# Antibody replacements against a bacterial glycosyl transferase

An aspartate sits on a short loop of this bacterial glycosyl transferase, beside a helical patch bearing a tyrosine and a tryptophan. The binder for this site is an antibody Fv. All structures and binding effects here come from computation, not measurement.

Target: MKVKKYYRTQREVAAVINEIVDEYWVDNLTDEELEENIIMIYKNNQRKIIKNDDFTTILKQQCGKNRLTVVANIITN

Starting design: VH: QVQLVQSGAEVKKPGASVKVSCKASGYTFTDYRMHWVRQAPGQGLEWMGYIRPDFGHTKYNEKFKGKATMTSDTSASTAYMELSSLRSDDTAVYYCAREYYLGGQGLDYWGQGTTVTVSS VL: DIVMTQSPSTLSASVGDRVTITCKASQSISAMLAWYQQKPGKAPKLLISDATTLQSGVPSRFSGSGSGTEFTLTISSLQPDDFATYFCQQRLLGPWTFGQGTKLEIK

Computed backbone of the complex, before any changes:
């Protein structure tokens, strides 16, 4: 799995988030790899992920509640 | 038909080691993670970690790193957990329990438990 | 670690009663929660996965509900076979922690 820092679209960001979380749940990523990749994507693509203190509509639709709950837990201290 | 059969009860002195076995049957052993769960007398359940038998991958609860070592033998469809440097507070029932690796639904089958007693 | 807190710790009830057991997560776990039943001297048995999905062979009097941080296990009409200890477990992020347990006793 190749993860970039920047993505052009919200759908591309959603797709890579889905892949990272799914790979974590099937034990192909460690806890550290999950956190590092999610934090990197969040920091470099914030406006595609967060709007008005909530996930964007595209991310809600494409990722689903379970995966976004993982993301939320990681990006909030 | 799915069965997890654990080794018998053990009585050990402080400082000793113990190795608990969990023999699986009735399913494809390598399709499932094998978890270990501890229950001290009169207490709740405590997740210790798991092994993924196909590659020997392990994940430990930080509390048990250095205490527990999880291994497996795929040719024997058997998972093992070794506890080292036993102390009296390691006295507990130890369960093995499987979880489907892809699309898991929780710990759907459990072994009967192995009682480990540590006393001087 | 995500802490799972169950309430009550002990519940006394009679055959035929409707009972509810609550599980609270320290962080949102969406619906990624399992419920287990454990009888004395026996291994736990999986009852419910994903907060609401009954396992095969589990009587329909058992049901689960909830999402986010609060979850309930309900037994609609208590039977003698249901006196046991019940545990929740979160499955969102490792370590996959259990609640402390709720002991359901006969009144």
């Amino acid at each position: 799995m190749k993860v970039k820092k920047y993505y052009r679209t919200q759908r591309e960001v959603a797709a890579v988030i889905n892949e990272i979380v799914d790979e974590y749940w099937v034990d192909n990523l460690t806890d550290e790899e999950l956190e590092e990749n999610i934090i990197m994507i969040y920091k470099n693509n914030q406006r595609k992920i967060i709007k008005n203190d909530d996930f964007t509509t595209i991310l809600k639709q494409q990722c689903g509640k379970n995966r976004l709950t993982v993301v939320a837990n990681i990006i909030t201290n | 038909q799915v069965q997890l059969v654990q080794s018998g009860a053990e009585v050990k002195k402080p400082g000793a080691s113990v190795k608990v076995s969990c023999k699986a049957s009735g399913y494809t052993f390598t399709d499932y993670r094998m978890h270990w769960v501890r229950q001290a007398p009169g207490q709740g359940l405590e997740w210790m970690g798991y092994i993924r038998p196909d590659f020997g991958h392990t994940k430990y609860n930080e509390k048990f790193k250095g205490k527990a070592t999880m291994t497996s033998d795929t040719s024997a469809s058997t998972a093992y957990m070794e506890l080292s440097s036993l102390r009296s507070d390691d006295t507990a029932v130890y369960y093995c329990a499987r979880e489907y690796y892809l699309g898991g639904q929780g710990l759907d089958y459990w072994g009967q438990g192995t009682t480990v007693t540590v006393s001087s | 670690d995500i802490v799972m807190t169950q309430s009550p710790s002990t519940l006394s009830a009679s055959v035929g009663d409707r009972v509810t057991i609550t599980c609270k997560a320290s962080q949102s776990i969406s619906a990624m929660l399992a419920w287990y039943q454990q009888k004395p001297g026996k291994a736990p048995k999986l009852l419910i996965s994903d907060a609401t999905t009954l396992q095969s062979g589990v009587p329909s009097r058992f049901s689960g509900s909830g999402s986010g941080t609060e979850f309930t296990l309900t037994i609609s009409s208590l039977q003698p076979d249901d006196f046991a200890t019940y545990f929740c477990q979160q499955r969102l992020l490792g370590p996959w922690t259990f609640g402390q347990g709720t002991k359901l006793e006969i009144k």

Numbering runs sequentially along each chain. Binder residues are marked heavy or light, and all others belong to the target.

## Heavy K to I at position 59 and Y to F at 101, light L to T at 92

Problem: Heavy K59 forms a salt bridge with D31, and heavy Y101 rests on V26. Light L92 lies against T69 and V70, its backbone hydrogen-bonded to W25. What's the binding verdict on these replacements?

Solution: Unfavorable, with far weaker predicted binding. Lost charge pairing or hydrophobic contact could be responsible, but the effects cannot be separated.

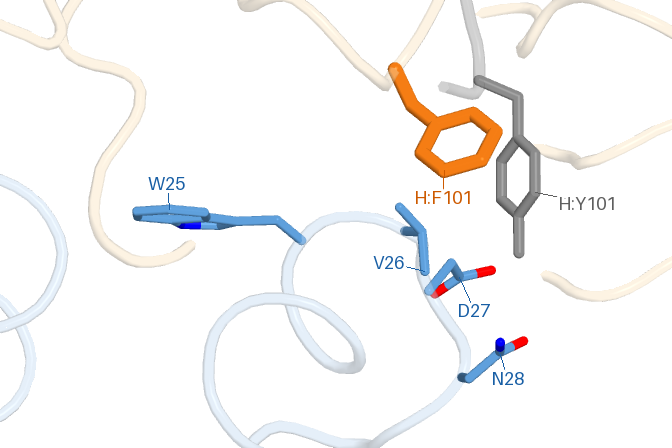
Heavy Y to F at position 101, overlaid on the earlier pose, with the old side chain gray, the new orange, and target W25, V26, D27 and N28 blue. Only one of the repeated predictions is pictured each time, with dashes for its possible hydrogen bonds; the text counts only contacts that most of the models share.

## Heavy Y to I at position 50 and R to I at 52

Problem: Heavy Y50 touches and hydrogen-bonds to D27, while heavy R52 bonds to N28 and the V26 backbone. Does the variant hold on as well as before?

Solution: No, it is predicted to hold far less well. Isoleucine side chains cannot hydrogen-bond, which may matter along this polar loop.

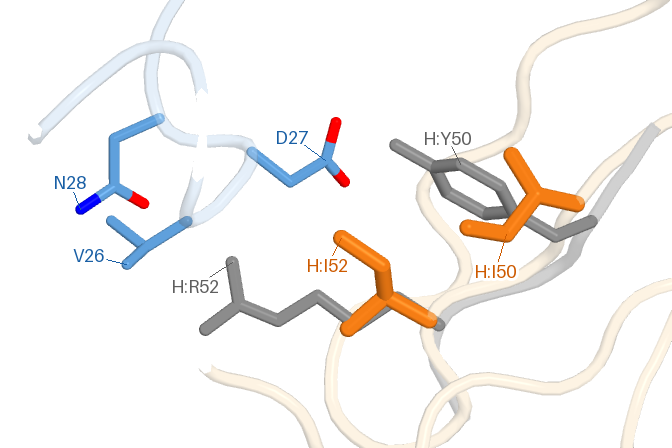
Isoleucines at heavy 50 and 52, overlaid near V26, D27 and N28.

## Light G to N at position 94

Problem: The backbone of light G94 hydrogen-bonds to Y24. Does asparagine strengthen the hold?

Solution: No, computed binding gets much weaker, and no reliable pose emerges. Asparagine may sacrifice glycine's flexibility without a compensating interaction.

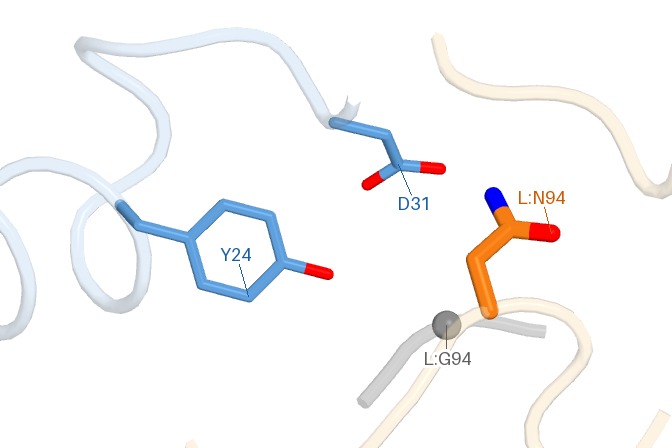
Light G to N at position 94, overlaid near Y24 and D31.

## Heavy Y to L at position 50

Problem: Heavy Y50 lies against D27 and hydrogen-bonds to it. What's the verdict on leucine?

Solution: Favorable, with stronger predicted binding, so this becomes the best design so far. Leucine still touches D27, without the hydrogen bond. Light R91 gains a salt bridge to D27 and a bond to the W25 backbone, while heavy R33 switches from the backbone of W25 to that of V26. Removing the ring may let these arginines settle around the loop.

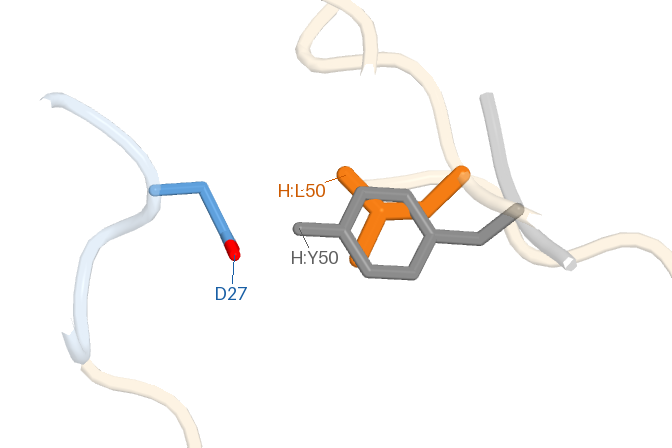
Heavy Y to L at position 50, beside D27.

## Heavy L to V at position 50, light M to F at 32 and L to N at 93

Problem: Heavy L50 contacts D27, light M32 meets W25 and N66, and light L93 meets Y24 and N73. Does the variant keep its hold?

Solution: No, its modelled hold is far poorer. All three packing side chains change shape or polarity together, so none takes the blame alone.

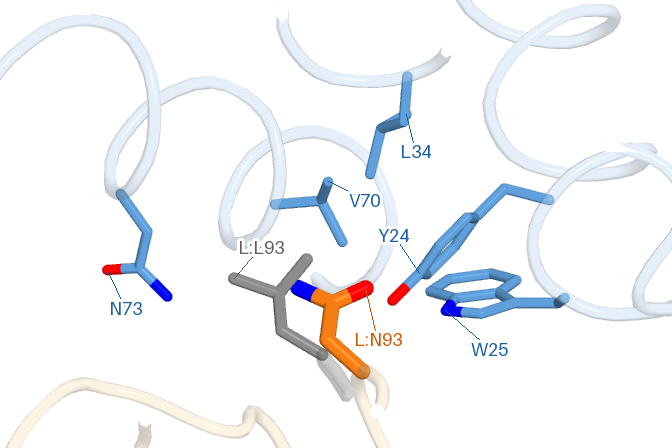
Light L to N at position 93, overlaid near Y24, W25, L34, V70 and N73.

## Heavy R to F at position 33, light I to S at 29 and P to L at 95

Problem: Heavy R33 lies along V26 and D27, bonding to the former's backbone and pairing with the latter's charge. Light I29 grazes T69, and light P95 has no lasting target contact. Do these replacements strengthen binding?

Solution: No, predicted binding falls sharply. Losing the charge beside D27 is a plausible cause, as is reshaping the light-chain loops.

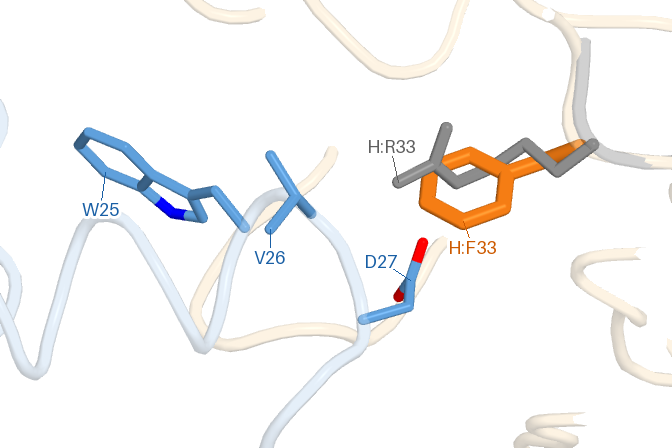
Heavy R to F at position 33, overlaid near W25, V26 and D27.

## Light I to Q at position 29

Problem: Light I29 only brushes T69. What's the verdict on glutamine?

Solution: Unfavorable, with much weaker binding expected. The contacts do not explain this, though isoleucine may support its own loop from within.

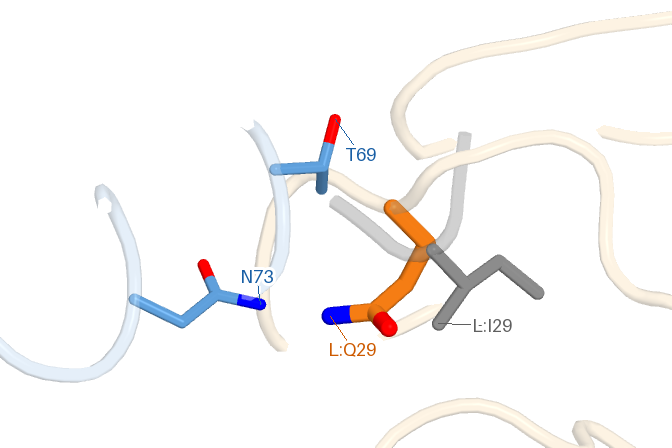
Light I to Q at position 29, overlaid near T69 and N73.

## Light S to G at position 30 and A to Y at 31

Problem: Light S30 touches N66 and T69 and hydrogen-bonds to N66, which light A31 scarcely reaches. Does the variant hold on as well?

Solution: Yes, and even better by prediction, so both replacements are kept. Glycine makes only faint contact, but tyrosine leans on K65 and its backbone bonds to N66. The loop's grip seems to shift along by one residue, though either replacement could supply the gain.

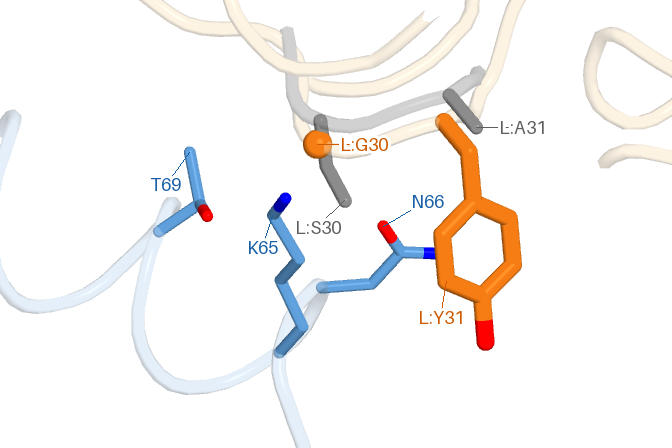
Glycine at light 30 and tyrosine at light 31, with K65, N66 and T69.

## Light G to V at position 94

Problem: Light G94 still bonds to Y24 through its backbone. Does valine strengthen the hold?

Solution: No, modelled binding gets far weaker. Branched valine may strain the loop while offering nothing to the acidic residues nearby.

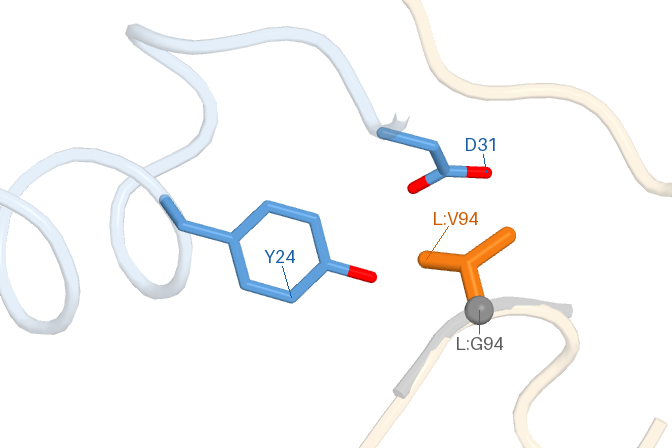
Light G to V at position 94, with Y24 and D31.

## Light S to Q at position 28 and G to M at 94

Problem: The backbones of light S28 and light G94 hydrogen-bond to N73 and Y24, respectively. What's the verdict on replacing both?

Solution: Unfavorable, with a large predicted loss. Methionine's uncharged bulk may suit D27 and D31 poorly, but the glutamine could also contribute.

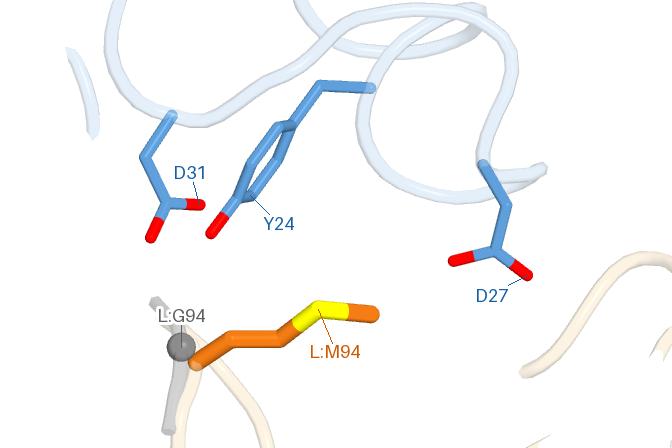
Light G to M at position 94, with Y24, D27 and D31.

## Light Y to S at position 31

Problem: Light Y31 rests against K65, its backbone bonded to N66. Does the serine variant hold on as well?

Solution: Yes, and far better in the computation, making it the best design so far. Serine gives up the K65 packing, keeps the backbone bond and adds a side-chain hydrogen bond to N66. A small hydroxyl group apparently suits this amide better than a bulky ring does.

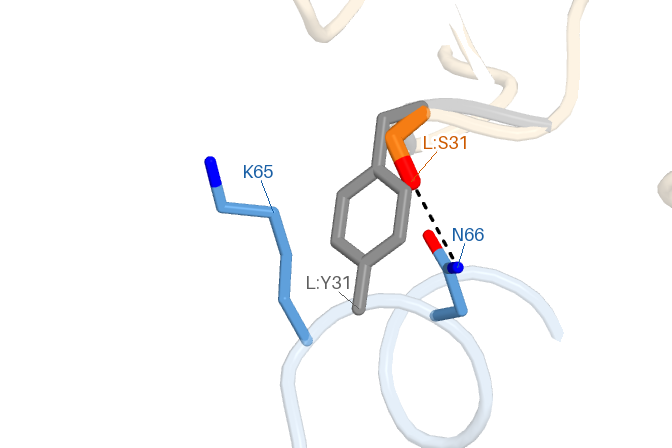
Light Y to S at position 31, with K65 and N66.

## Light L to S at position 93

Problem: Light L93 nestles against Y24 and N73. Does serine strengthen binding?

Solution: No, binding is expected to weaken greatly. Serine is probably too small and polar to cover the Y24 ring.

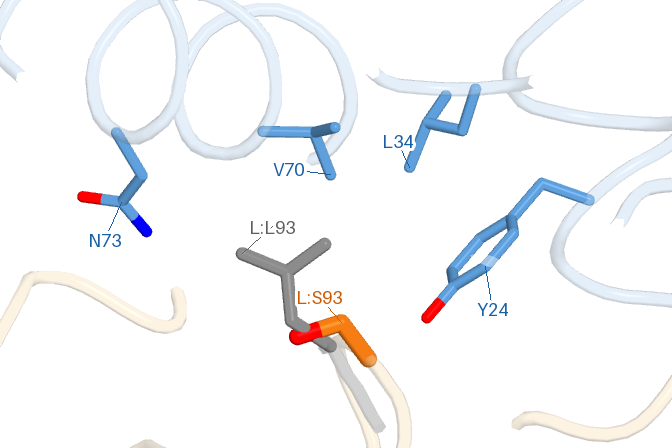
Light L to S at position 93, overlaid near Y24, L34, V70 and N73.

## Heavy R to K at positions 33 and 52, light L to D at 92

Problem: Heavy R33 touches V26, pairs with D27 and bonds to the W25 backbone. Heavy R52 touches D27 and bonds to N28 and the V26 backbone. Light L92 covers T69 and V70, its backbone bonded to W25. What's the verdict on this variant?

Solution: Unfavorable, with far weaker computed binding. Lysine keeps the charge but lacks arginine's broad hydrogen-bonding group, and aspartate brings charge beside nonpolar V70. Either could matter.

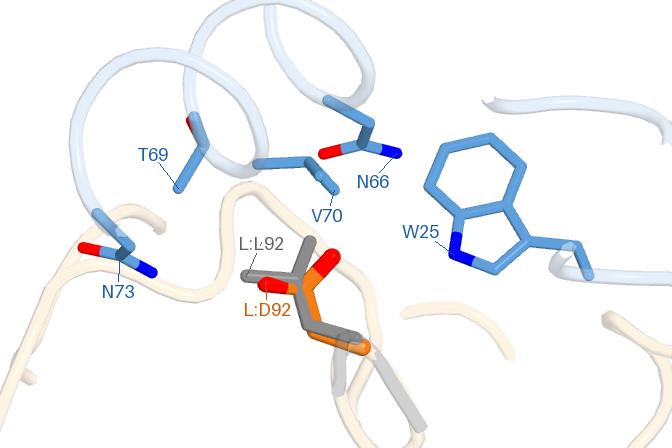
Light L to D at position 92, overlaid near W25, N66, T69, V70 and N73.

## Heavy H to I at position 57, light G to R at 94 and W to Y at 96

Problem: Heavy H57 skims D27 and N28. Light G94 bonds through its backbone to Y24, which light W96 also touches. Does the variant hold on as well as before?

Solution: Yes, and its predicted hold is stronger, so all three carry forward. Arginine keeps the backbone bond, lies against Y24, bonds to the Y24 and L29 backbones, and forms salt bridges with D27 and D31. The other new side chains hardly reach the target. Heavy K59 trades its D31 salt bridge for contact with D27, and light L93 leaves N73. Arginine's reach and charge may repay the loss of glycine, although no variant isolates it.

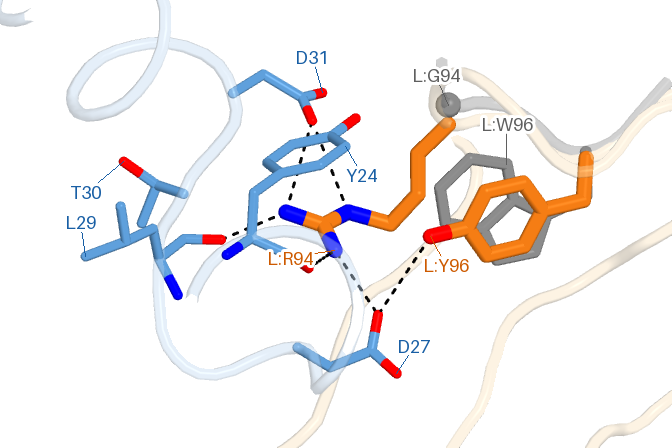
Arginine at light 94 and tyrosine at light 96, with Y24, D27, L29, T30 and D31.

## Light L to D at position 93

Problem: Light L93 now sits against Y24 and V70. Does aspartate strengthen the hold?

Solution: No, predicted binding gets much weaker. Burying a negative charge against these largely nonpolar side chains is probably costly.

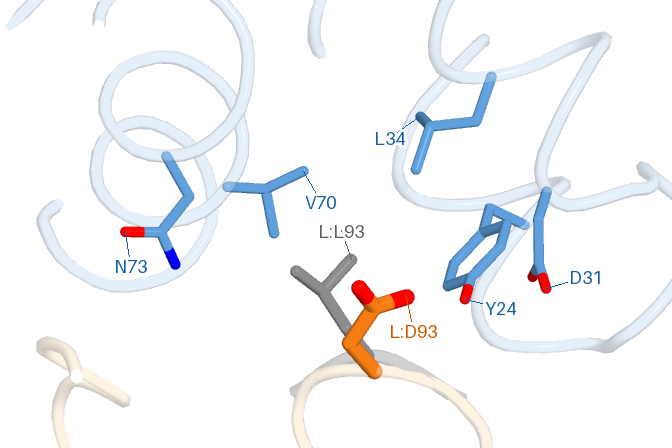
Light L to D at position 93, overlaid near Y24, D31, L34, V70 and N73.

## Heavy L to N at position 50

Problem: Heavy L50 rests against D27. What's the verdict on asparagine?

Solution: Indifferent, with no real predicted change, so leucine stays. Asparagine hydrogen-bonds to D27, heavy I57 settles against that residue, and heavy K59 bonds to its backbone. Light R91 loses its bond to the W25 backbone, perhaps cancelling those gains.

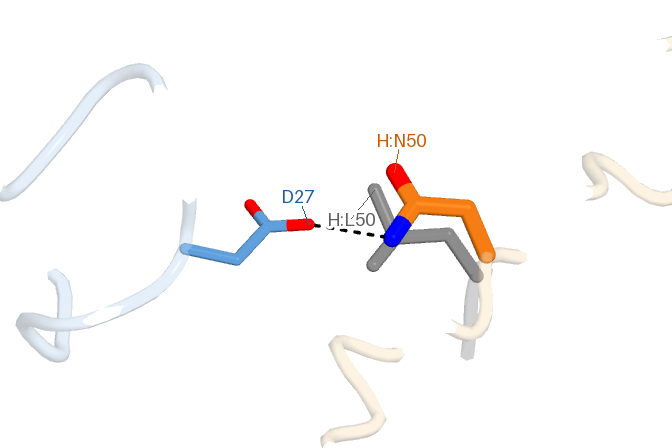
Heavy L to N at position 50, beside D27.

## What does this target want from a binder?

The best design overall carries heavy L50 and I57 with light G30, S31, R94 and Y96. It is predicted to bind far better than the start, with a confidently modelled interface.

Final design: VH: QVQLVQSGAEVKKPGASVKVSCKASGYTFTDYRMHWVRQAPGQGLEWMGLIRPDFGITKYNEKFKGKATMTSDTSASTAYMELSSLRSDDTAVYYCAREYYLGGQGLDYWGQGTTVTVSS VL: DIVMTQSPSTLSASVGDRVTITCKASQSIGSMLAWYQQKPGKAPKLLISDATTLQSGVPSRFSGSGSGTEFTLTISSLQPDDFATYFCQQRLLRPYTFGQGTKLEIK

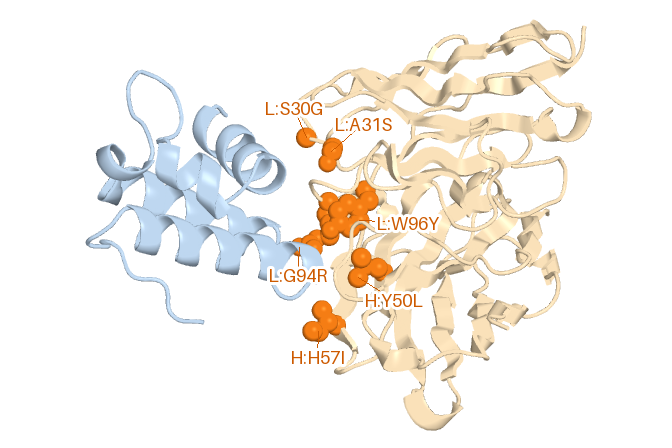
The final complex, with the target pale blue, the binder pale orange and side chains that differ from the start as orange spheres.

The predictions favor arginines around the target's stretch from Y24 to D31. Heavy R33 and light R94 pair with its aspartates, while heavy R52 and light R91 hydrogen-bond to its backbone. At heavy 50, beside D27, leucine is preferred to tyrosine, and asparagine does about as well as leucine.

On the helices, they favor hydrophobic side chains at light 32, 92 and 93, covering Y24, W25 and V70, with the clearest evidence at light 93. Serine at light 31 suits N66. The replacements to avoid are small polar or acidic residues at light 93, glutamine at light 29, and asparagine, valine or possibly methionine at light 94.